# Fitting a helical minibinder to a bacterial nuclease

A surface that mixes greasy side chains with charged ones poses an awkward chemical problem. A binder must cover the hydrocarbon, yet any charge it takes out of water needs a good partner in return. That was the problem on this putative pre-16S rRNA nuclease from bacteria, where the site spanned helix, strand and loops.

The target sequence was: MTKPARLMALDVGSRRTGVAVSDELGLYAHARPALKGGSRALLDALPPLVANEAVDEVVVGLPLTLSGEDSPQTSATRAFVERLRERLDVPVTTWDERLSSVEAARYVPSGRHRDGTLDSAAAALLLQAVLDSRAGDPA

The starting binder, 66 residues forming two helices joined by a loop, was: QEREELLRKIRRIFREAFREFFRIVISARKNGDGNPDTDRFLIRYFLRQLRVMLRKLRRLLRRLRQ

The two are predicted to dock like this:
Amino acid sequence: MTKPARLMALDVGSRRTGVAVSDELGLYAHARPALKGGSRALLDALPPLVANEAVDEVVVGLPLTLSGEDSPQTSATRAFVERLRERLDVPVTTWDERLSSVEAARYVPSGRHRDGTLDSAAAALLLQAVLDSRAGDPA
Amino acid sequence: QEREELLRKIRRIFREAFREFFRIVISARKNGDGNPDTDRFLIRYFLRQLRVMLRKLRRLLRRLRQ
């Protein structure tokens, strides 16, 4: 009876952020065009995008080291999440990138594409792992 | 009725997935650096997502037949 929650995933980088959203059935993660710019630009662009896509929850990938320790990027991502929570009316959660499709995240070359296409593909793989986990589907 | 509505949603999901794939391929050709690892990643991404979609579709169609 209830409509599946619409999720958006973010793969935050220093210059670009990959974006993905789930479909209306909550089954498949679709890549969206990446967002350019750093934290300030993201905080300005995300509220209208979240509203326009009718997103019910934002999931931010958390780039932990393989040992589970924070890196400078991990700390920056956590700070961004707190600031994003202040801007949005929907929950913002994090997802441990070690638990998702690590293959894709590991193979995304940094700095090779200016439009962020690879970052958004990585965001879609991250979101797909979230959807499958919440549905109880095996990886 | 309900079956037809579900099939319309599934068809829309596939259409959007193929539009997404073409957008990625066009971007890769326009902004590509000639690195074959990038092309390999994109192919794996598409095939993996296609496999996921087909698995979920098969499950849904099995339910509709019951």

All structures and outcomes here were computed rather than measured, so real binding may differ. A script chose the replacements, making each mutant from the best design so far, the current lead.

## 1. Asp33 to Glu

Asp33, in the binder's loop, formed a salt bridge with the target's Arg112. With Glu there, the mutant was predicted to bind about as tightly as the current lead. Glu33 found no lasting partner, and the binder's Leu6 and Glu16 also lost contacts. The loop's salt bridge was probably worth little, as is common for ion pairs exposed to water.

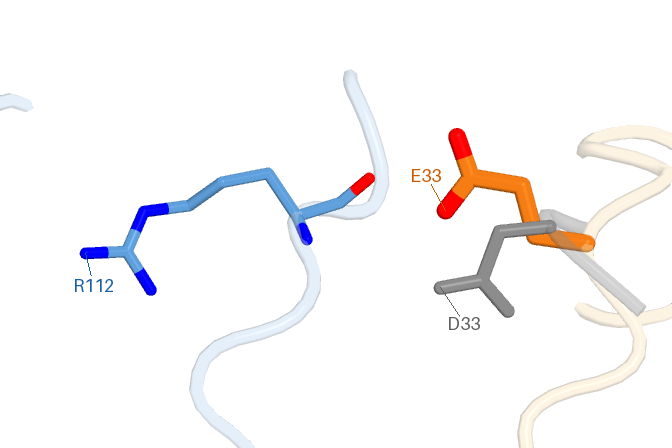
Binder Asp33 to Glu near target Arg112, with the old side chain gray, the new one orange and target residues blue. The close-ups each come from a single predicted structure, whose polar contacts are dashed; some don't hold up in repeat predictions, and the text doesn't count them.

## 2. Ser27 to Tyr

On the binder's first helix, Ser27 hydrogen-bonded to the target's Asp115 and Thr117. Benchmarked against the current lead, the Tyr mutant ranked about equally for predicted binding. Tyr27 kept the bond to Asp115 and lay against both residues, while the binder's Asn31 and Glu16 lost contacts. The added packing may have offset those losses.

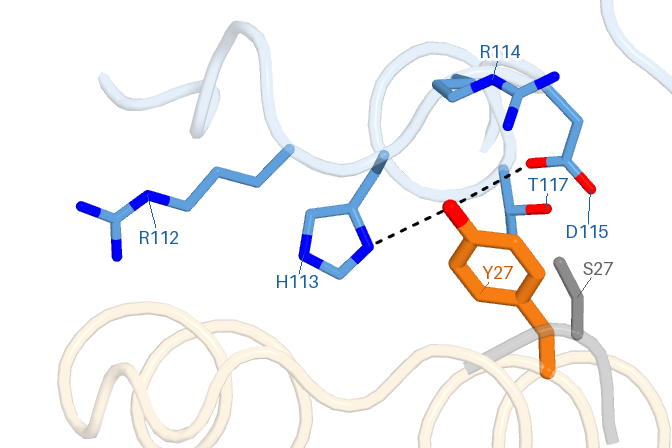
Binder Ser27 to Tyr, with target Asp115 and Thr117.

## 3. Met53 to His

Met53, on the binder's second helix, rested against the target's Tyr28. Replacing it with His seemed to hurt predicted binding badly. The mutant could not be placed reliably on the target, so its contacts were unknown. A flexible, nonpolar methionine can mould itself to an aromatic ring, and the shorter, more polar histidine probably could not.

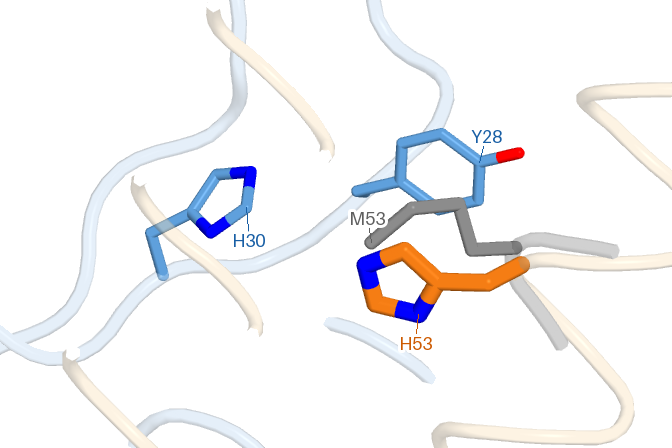
Binder Met53 to His, with target Tyr28 and His30.

## 4. Glu16 to Lys and Gln49 to Lys

The binder's Glu16 touched target His30 and paired with Arg32, while its Gln49 lay against target Tyr28 and Leu125 and hydrogen-bonded to the Ala29 backbone. The double lysine mutant was predicted to bind far less tightly than the current lead. No dependable arrangement emerged. Lys16 may have repelled Arg32, or Lys49 may have buried an unpaired charge, but the effects could not be separated.

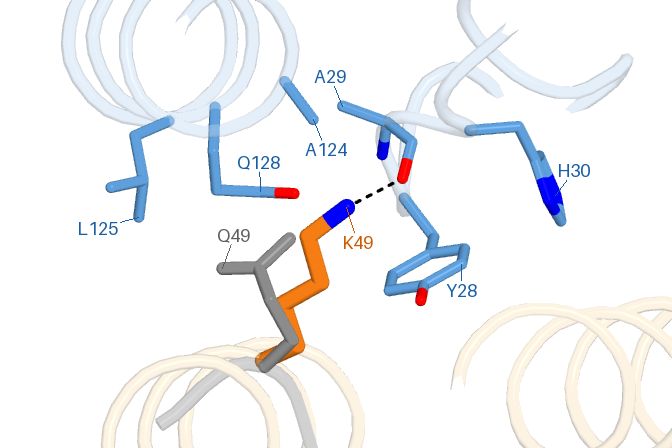
Binder Gln49 to Lys, with target Tyr28, Ala29 and Leu125.

## 5. Thr38 to Ile

Thr38, on the binder's second helix, touched the target's His113 and Leu118. Set against the current lead, the Ile mutant ranked roughly level for computed binding. Ile38 kept both neighbours and reached target Pro109, but the binder's Asp33 parted from target Arg112. The extra hydrocarbon apparently brought no net advantage.

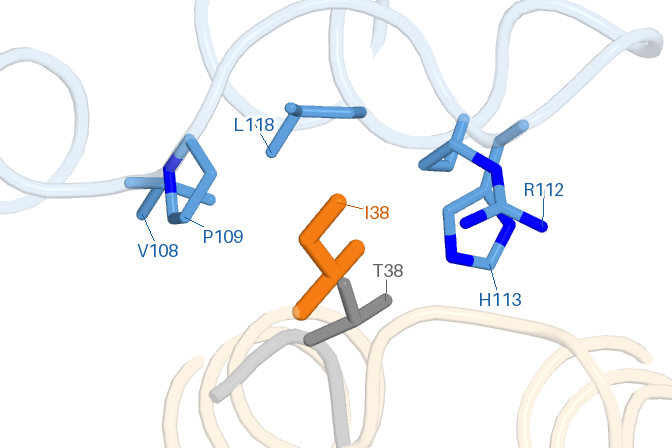
Binder Thr38 to Ile, with target Pro109, His113 and Leu118.

## 6. Arg23 to Asn

Arg23, on the binder's first helix, only grazed the target's Ala31. The change to Asn seemed to do nothing to predicted binding. Asn23 made no persistent contact, and the salt bridge from binder Asp33 to target Arg112 disappeared again. So marginal a position presumably had little to lose.

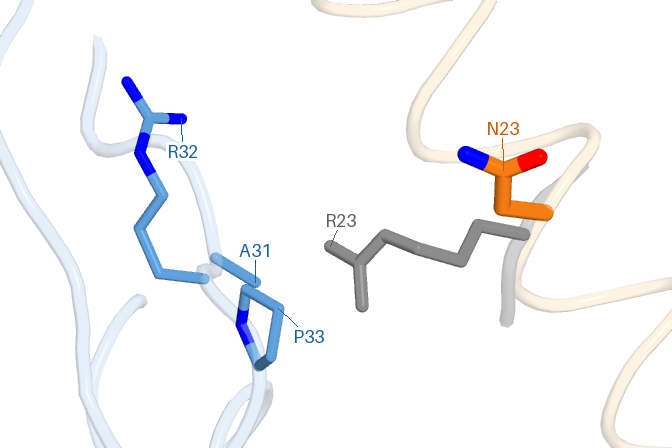
Binder Arg23 to Asn, with target Ala31, Arg32 and Pro33.

## 7. Glu20 to Gln and Phe41 to Asn

The binder's Glu20 hydrogen-bonded to target His30 and the Ala31 backbone, while its Phe41 sat among target Ala104, Val108, Leu118 and Ala121. With Gln and Asn in their places, the modelled complex held less tightly than the current lead's. Its geometry was uncertain. Putting a small amide where a ring had filled a nonpolar patch was a plausible cause, although losing the charge at position 20 could also have mattered.

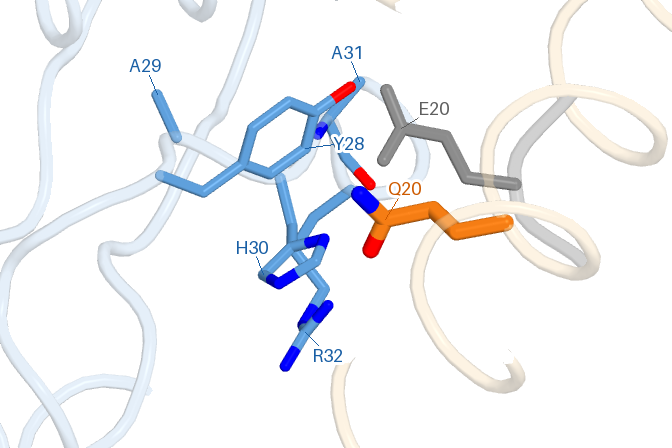
Binder Glu20 to Gln, laid onto the earlier design's pose, with target His30, Ala31 and Arg32.

## 8. Ile13 to Leu

Ile13, on the binder's first helix, leaned on the target's Asp23 and Leu25. Compared with the current lead, the Leu mutant ranked about the same for predicted binding. Leu13 kept Asp23 and exchanged Leu25 for target Tyr28, while the binder's Asn31, Asp33 and Leu60 shed contacts. Either branching pattern apparently suited this position.

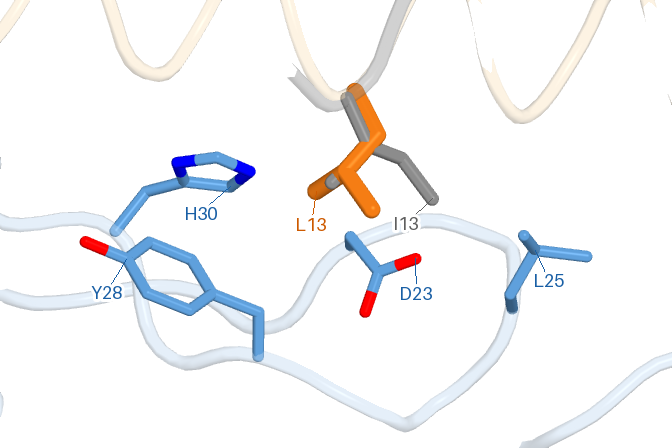
Binder Ile13 to Leu, with target Asp23, Leu25 and Tyr28.

## 9. Ile24 to Leu

Further along that helix, the binder's Ile24 met the target's Thr117. Replacement with Leu seemed to leave computed binding unchanged. Leu24 still met Thr117 and also reached target Ala121. The two isomers probably buried similar amounts of surface, so an extra neighbour need not have meant extra stability.

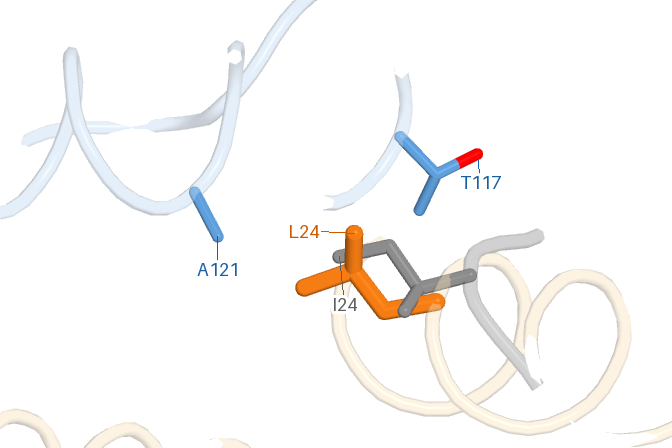
Binder Ile24 to Leu, with target Thr117 and Ala121.

## 10. Arg59 to Asn

Arg59, late in the binder's second helix, formed a salt bridge with the target's Asp137. The Asn mutant was expected to bind about as tightly as the current lead. The bridge vanished, as did the contact between binder Leu60 and target Leu27. Asp137 lay near the end of the target chain, where mobility may have limited the value of pairing with it.

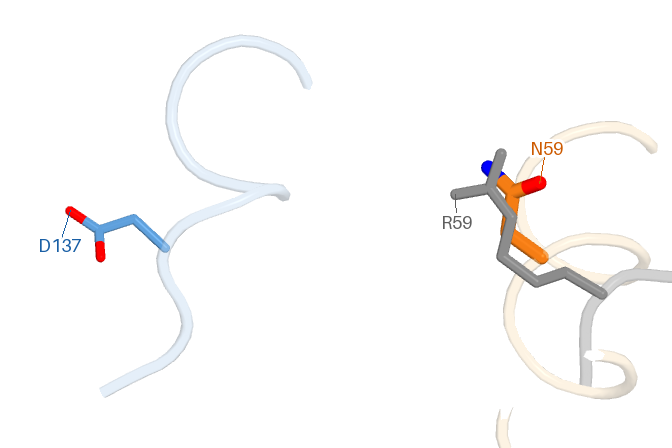
Binder Arg59 to Asn, with target Asp137.

## 11. Ile24 to Arg

The binder's Ile24, still resting against target Thr117 in the current lead, next became Arg. Benchmarked against that lead, the mutant ranked lower for predicted binding. It had no trustworthy placement on the target. Since Leu had been tolerated, the likely trouble was a long, charged side chain in a space suited to compact hydrocarbon.

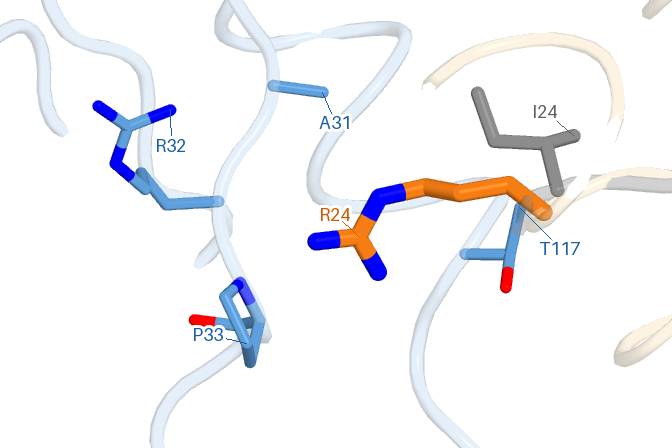
Binder Ile24 to Arg, with target Ala31, Arg32, Pro33 and Thr117.

## 12. Lys9 to Arg

Lys9, early in the binder's first helix, lay along the target's Glu24 and Leu25. The change to Arg seemed to make no difference to modelled binding. Arg9 retained only the Leu25 contact. Both side chains offered a hydrocarbon stem, which may have been all that this leucine needed.

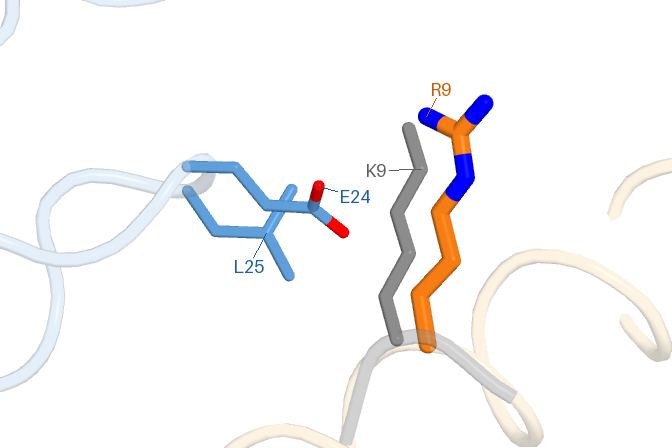
Binder Lys9 to Arg, with target Glu24 and Leu25.

## 13. Tyr45 to Ile and Arg48 to Gln

On the binder's second helix, Tyr45 covered target Ala121, Ala124 and Leu125, while binder Arg48 touched Leu125 and hydrogen-bonded to target Ser101. With Ile and Gln substituted, the complex was predicted to hold far less tightly than the current lead's. Its contacts could not be assigned reliably. Alanines leave room on a helix for a broad ring, and Ile may have failed to fill it, though the Arg48 replacement could have shared the blame.

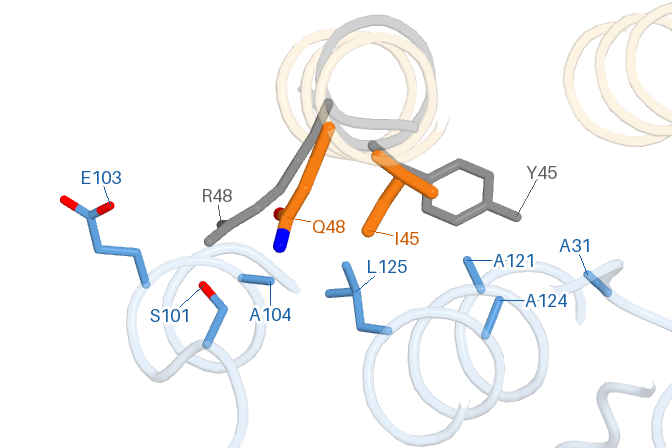
Binder Tyr45 to Ile and Arg48 to Gln, with target Ser101, Ala121, Ala124 and Leu125.

## 14. Lys56 to Ala

Lys56, on the binder's second helix, touched target Leu27 and formed salt bridges with Asp132 and Asp137. Against the current lead, the Ala mutant ranked far higher for predicted binding, and it became the lead.

Ala56 kept the Leu27 contact without the bridges. Elsewhere, the binder's Phe41, Val52 and Arg55 gained contacts with target Ala122, Tyr28 and Asp137, respectively. Removing the long lysine may have let the helix settle more snugly, or spared the cost of drawing its charge out of water.

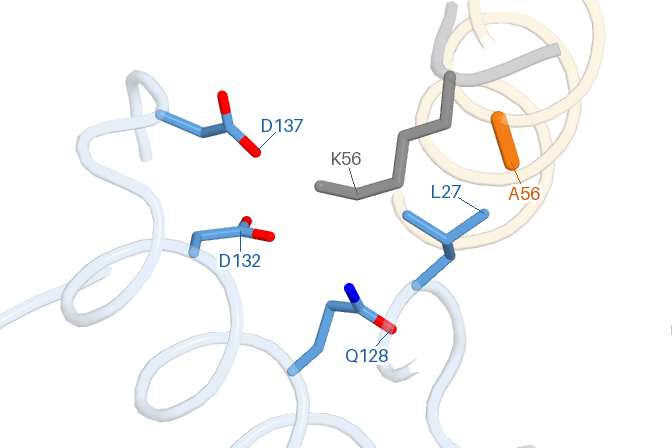
Binder Lys56 to Ala, with target Leu27, Asp132 and Asp137.

## 15. Asp37 to Glu and Gln49 to Met

In the current lead, binder Asp37 just brushed target Pro109, while binder Gln49 touched target Tyr28 and hydrogen-bonded to Gln128 and the Ala29 backbone. Changing them to Glu and Met seemed to help predicted binding, and both replacements were carried forward with Ala56.

Glu37 had no regular partner, whereas Met49 nestled against Tyr28, Ala29 and Gln128. Nonpolar packing may have suited this spot better than hydrogen bonding, consistent with the earlier setback involving Lys49. Neither replacement was tested alone, however, so the credit remained with the pair.

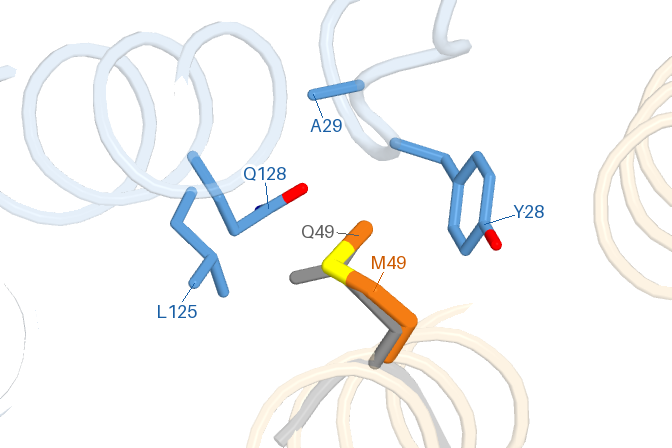
Binder Gln49 to Met, with target Tyr28, Ala29 and Gln128.

## 16. Thr38 to Val and Arg63 to Met

The binder's Thr38 sat against target His113 and Leu118, and its Arg63 scarcely reached target Leu25. The mutant carrying Val and Met was predicted to bind about as tightly as the current lead. Val38 shifted to target Pro109, and Met63 made no sustained contact. The binder's Phe14, Ile24 and Arg48 gained contacts while its Glu16 and Glu20 lost some, perhaps an even trade.

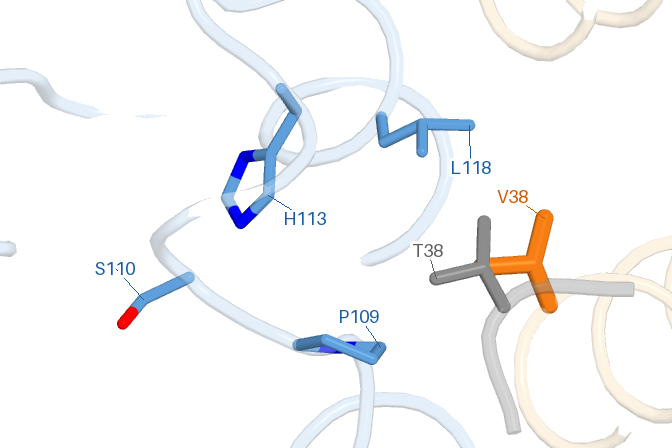
Binder Thr38 to Val, with target Pro109, His113 and Leu118.

## 17. Lys9 to Glu

This replacement reversed the charge of the binder's Lys9, which lay beside target Glu24 and Leu25. Benchmarked against the current lead, the mutant ranked about equally for computed binding. Glu9 kept Leu25 despite the like charge of Glu24 nearby. The binder's Arg12 and Glu16 lost their salt bridges, while its Arg48 gained contacts with target Tyr28 and the Ala29 backbone. With Lys, Arg and Glu all tolerated, charge here probably mattered little.

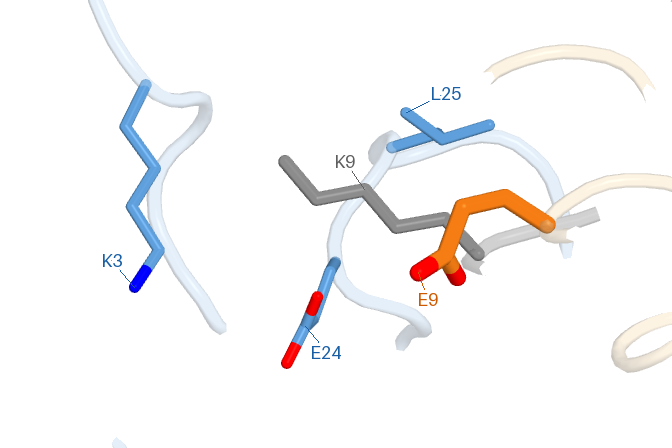
Binder Lys9 to Glu, with target Lys3, Glu24 and Leu25.

## The final design and its lessons

The best design came from mutant 15 and combined Asp37 to Glu, Gln49 to Met and Lys56 to Ala. It ranked far above the start for predicted binding, and its interface was modelled with confidence.

Its sequence was: QEREELLRKIRRIFREAFREFFRIVISARKNGDGNPETDRFLIRYFLRMLRVMLRALRRLLRRLRQ

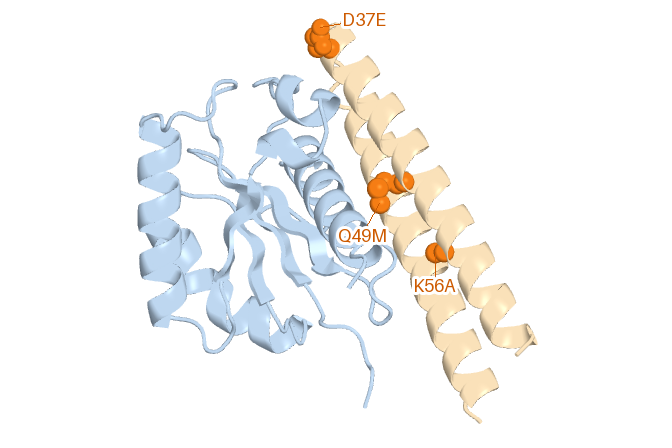
The final complex, with the target pale blue, the binder pale orange and side chains that differ from the start as orange spheres.

The predictions favored a largely nonpolar face on the binder's second helix. Its aromatic Phe41 and Tyr45 covered the target helix around Ala121 and Leu125, its Met49, Val52 and Met53 gathered around target Tyr28, and its small Ala56 met target Leu27. On the first helix, position 24 suited Ile or Leu against target Thr117. The evidence was most direct at binder positions 24, 53 and 56, since 41, 45 and 49 changed only in pairs and 52 was never varied.

Binder positions 9, 13, 23, 27, 33, 38, 59 and 63 tolerated the replacements tried, and several salt bridges appeared dispensable. The choices to avoid were Arg at 24, His at 53, Lys at 56 and, less certainly, Lys at 49 or the loss of either aromatic ring. Overall, the predictions favored well-fitted nonpolar side chains at the centre of this site, with charges left around its rim.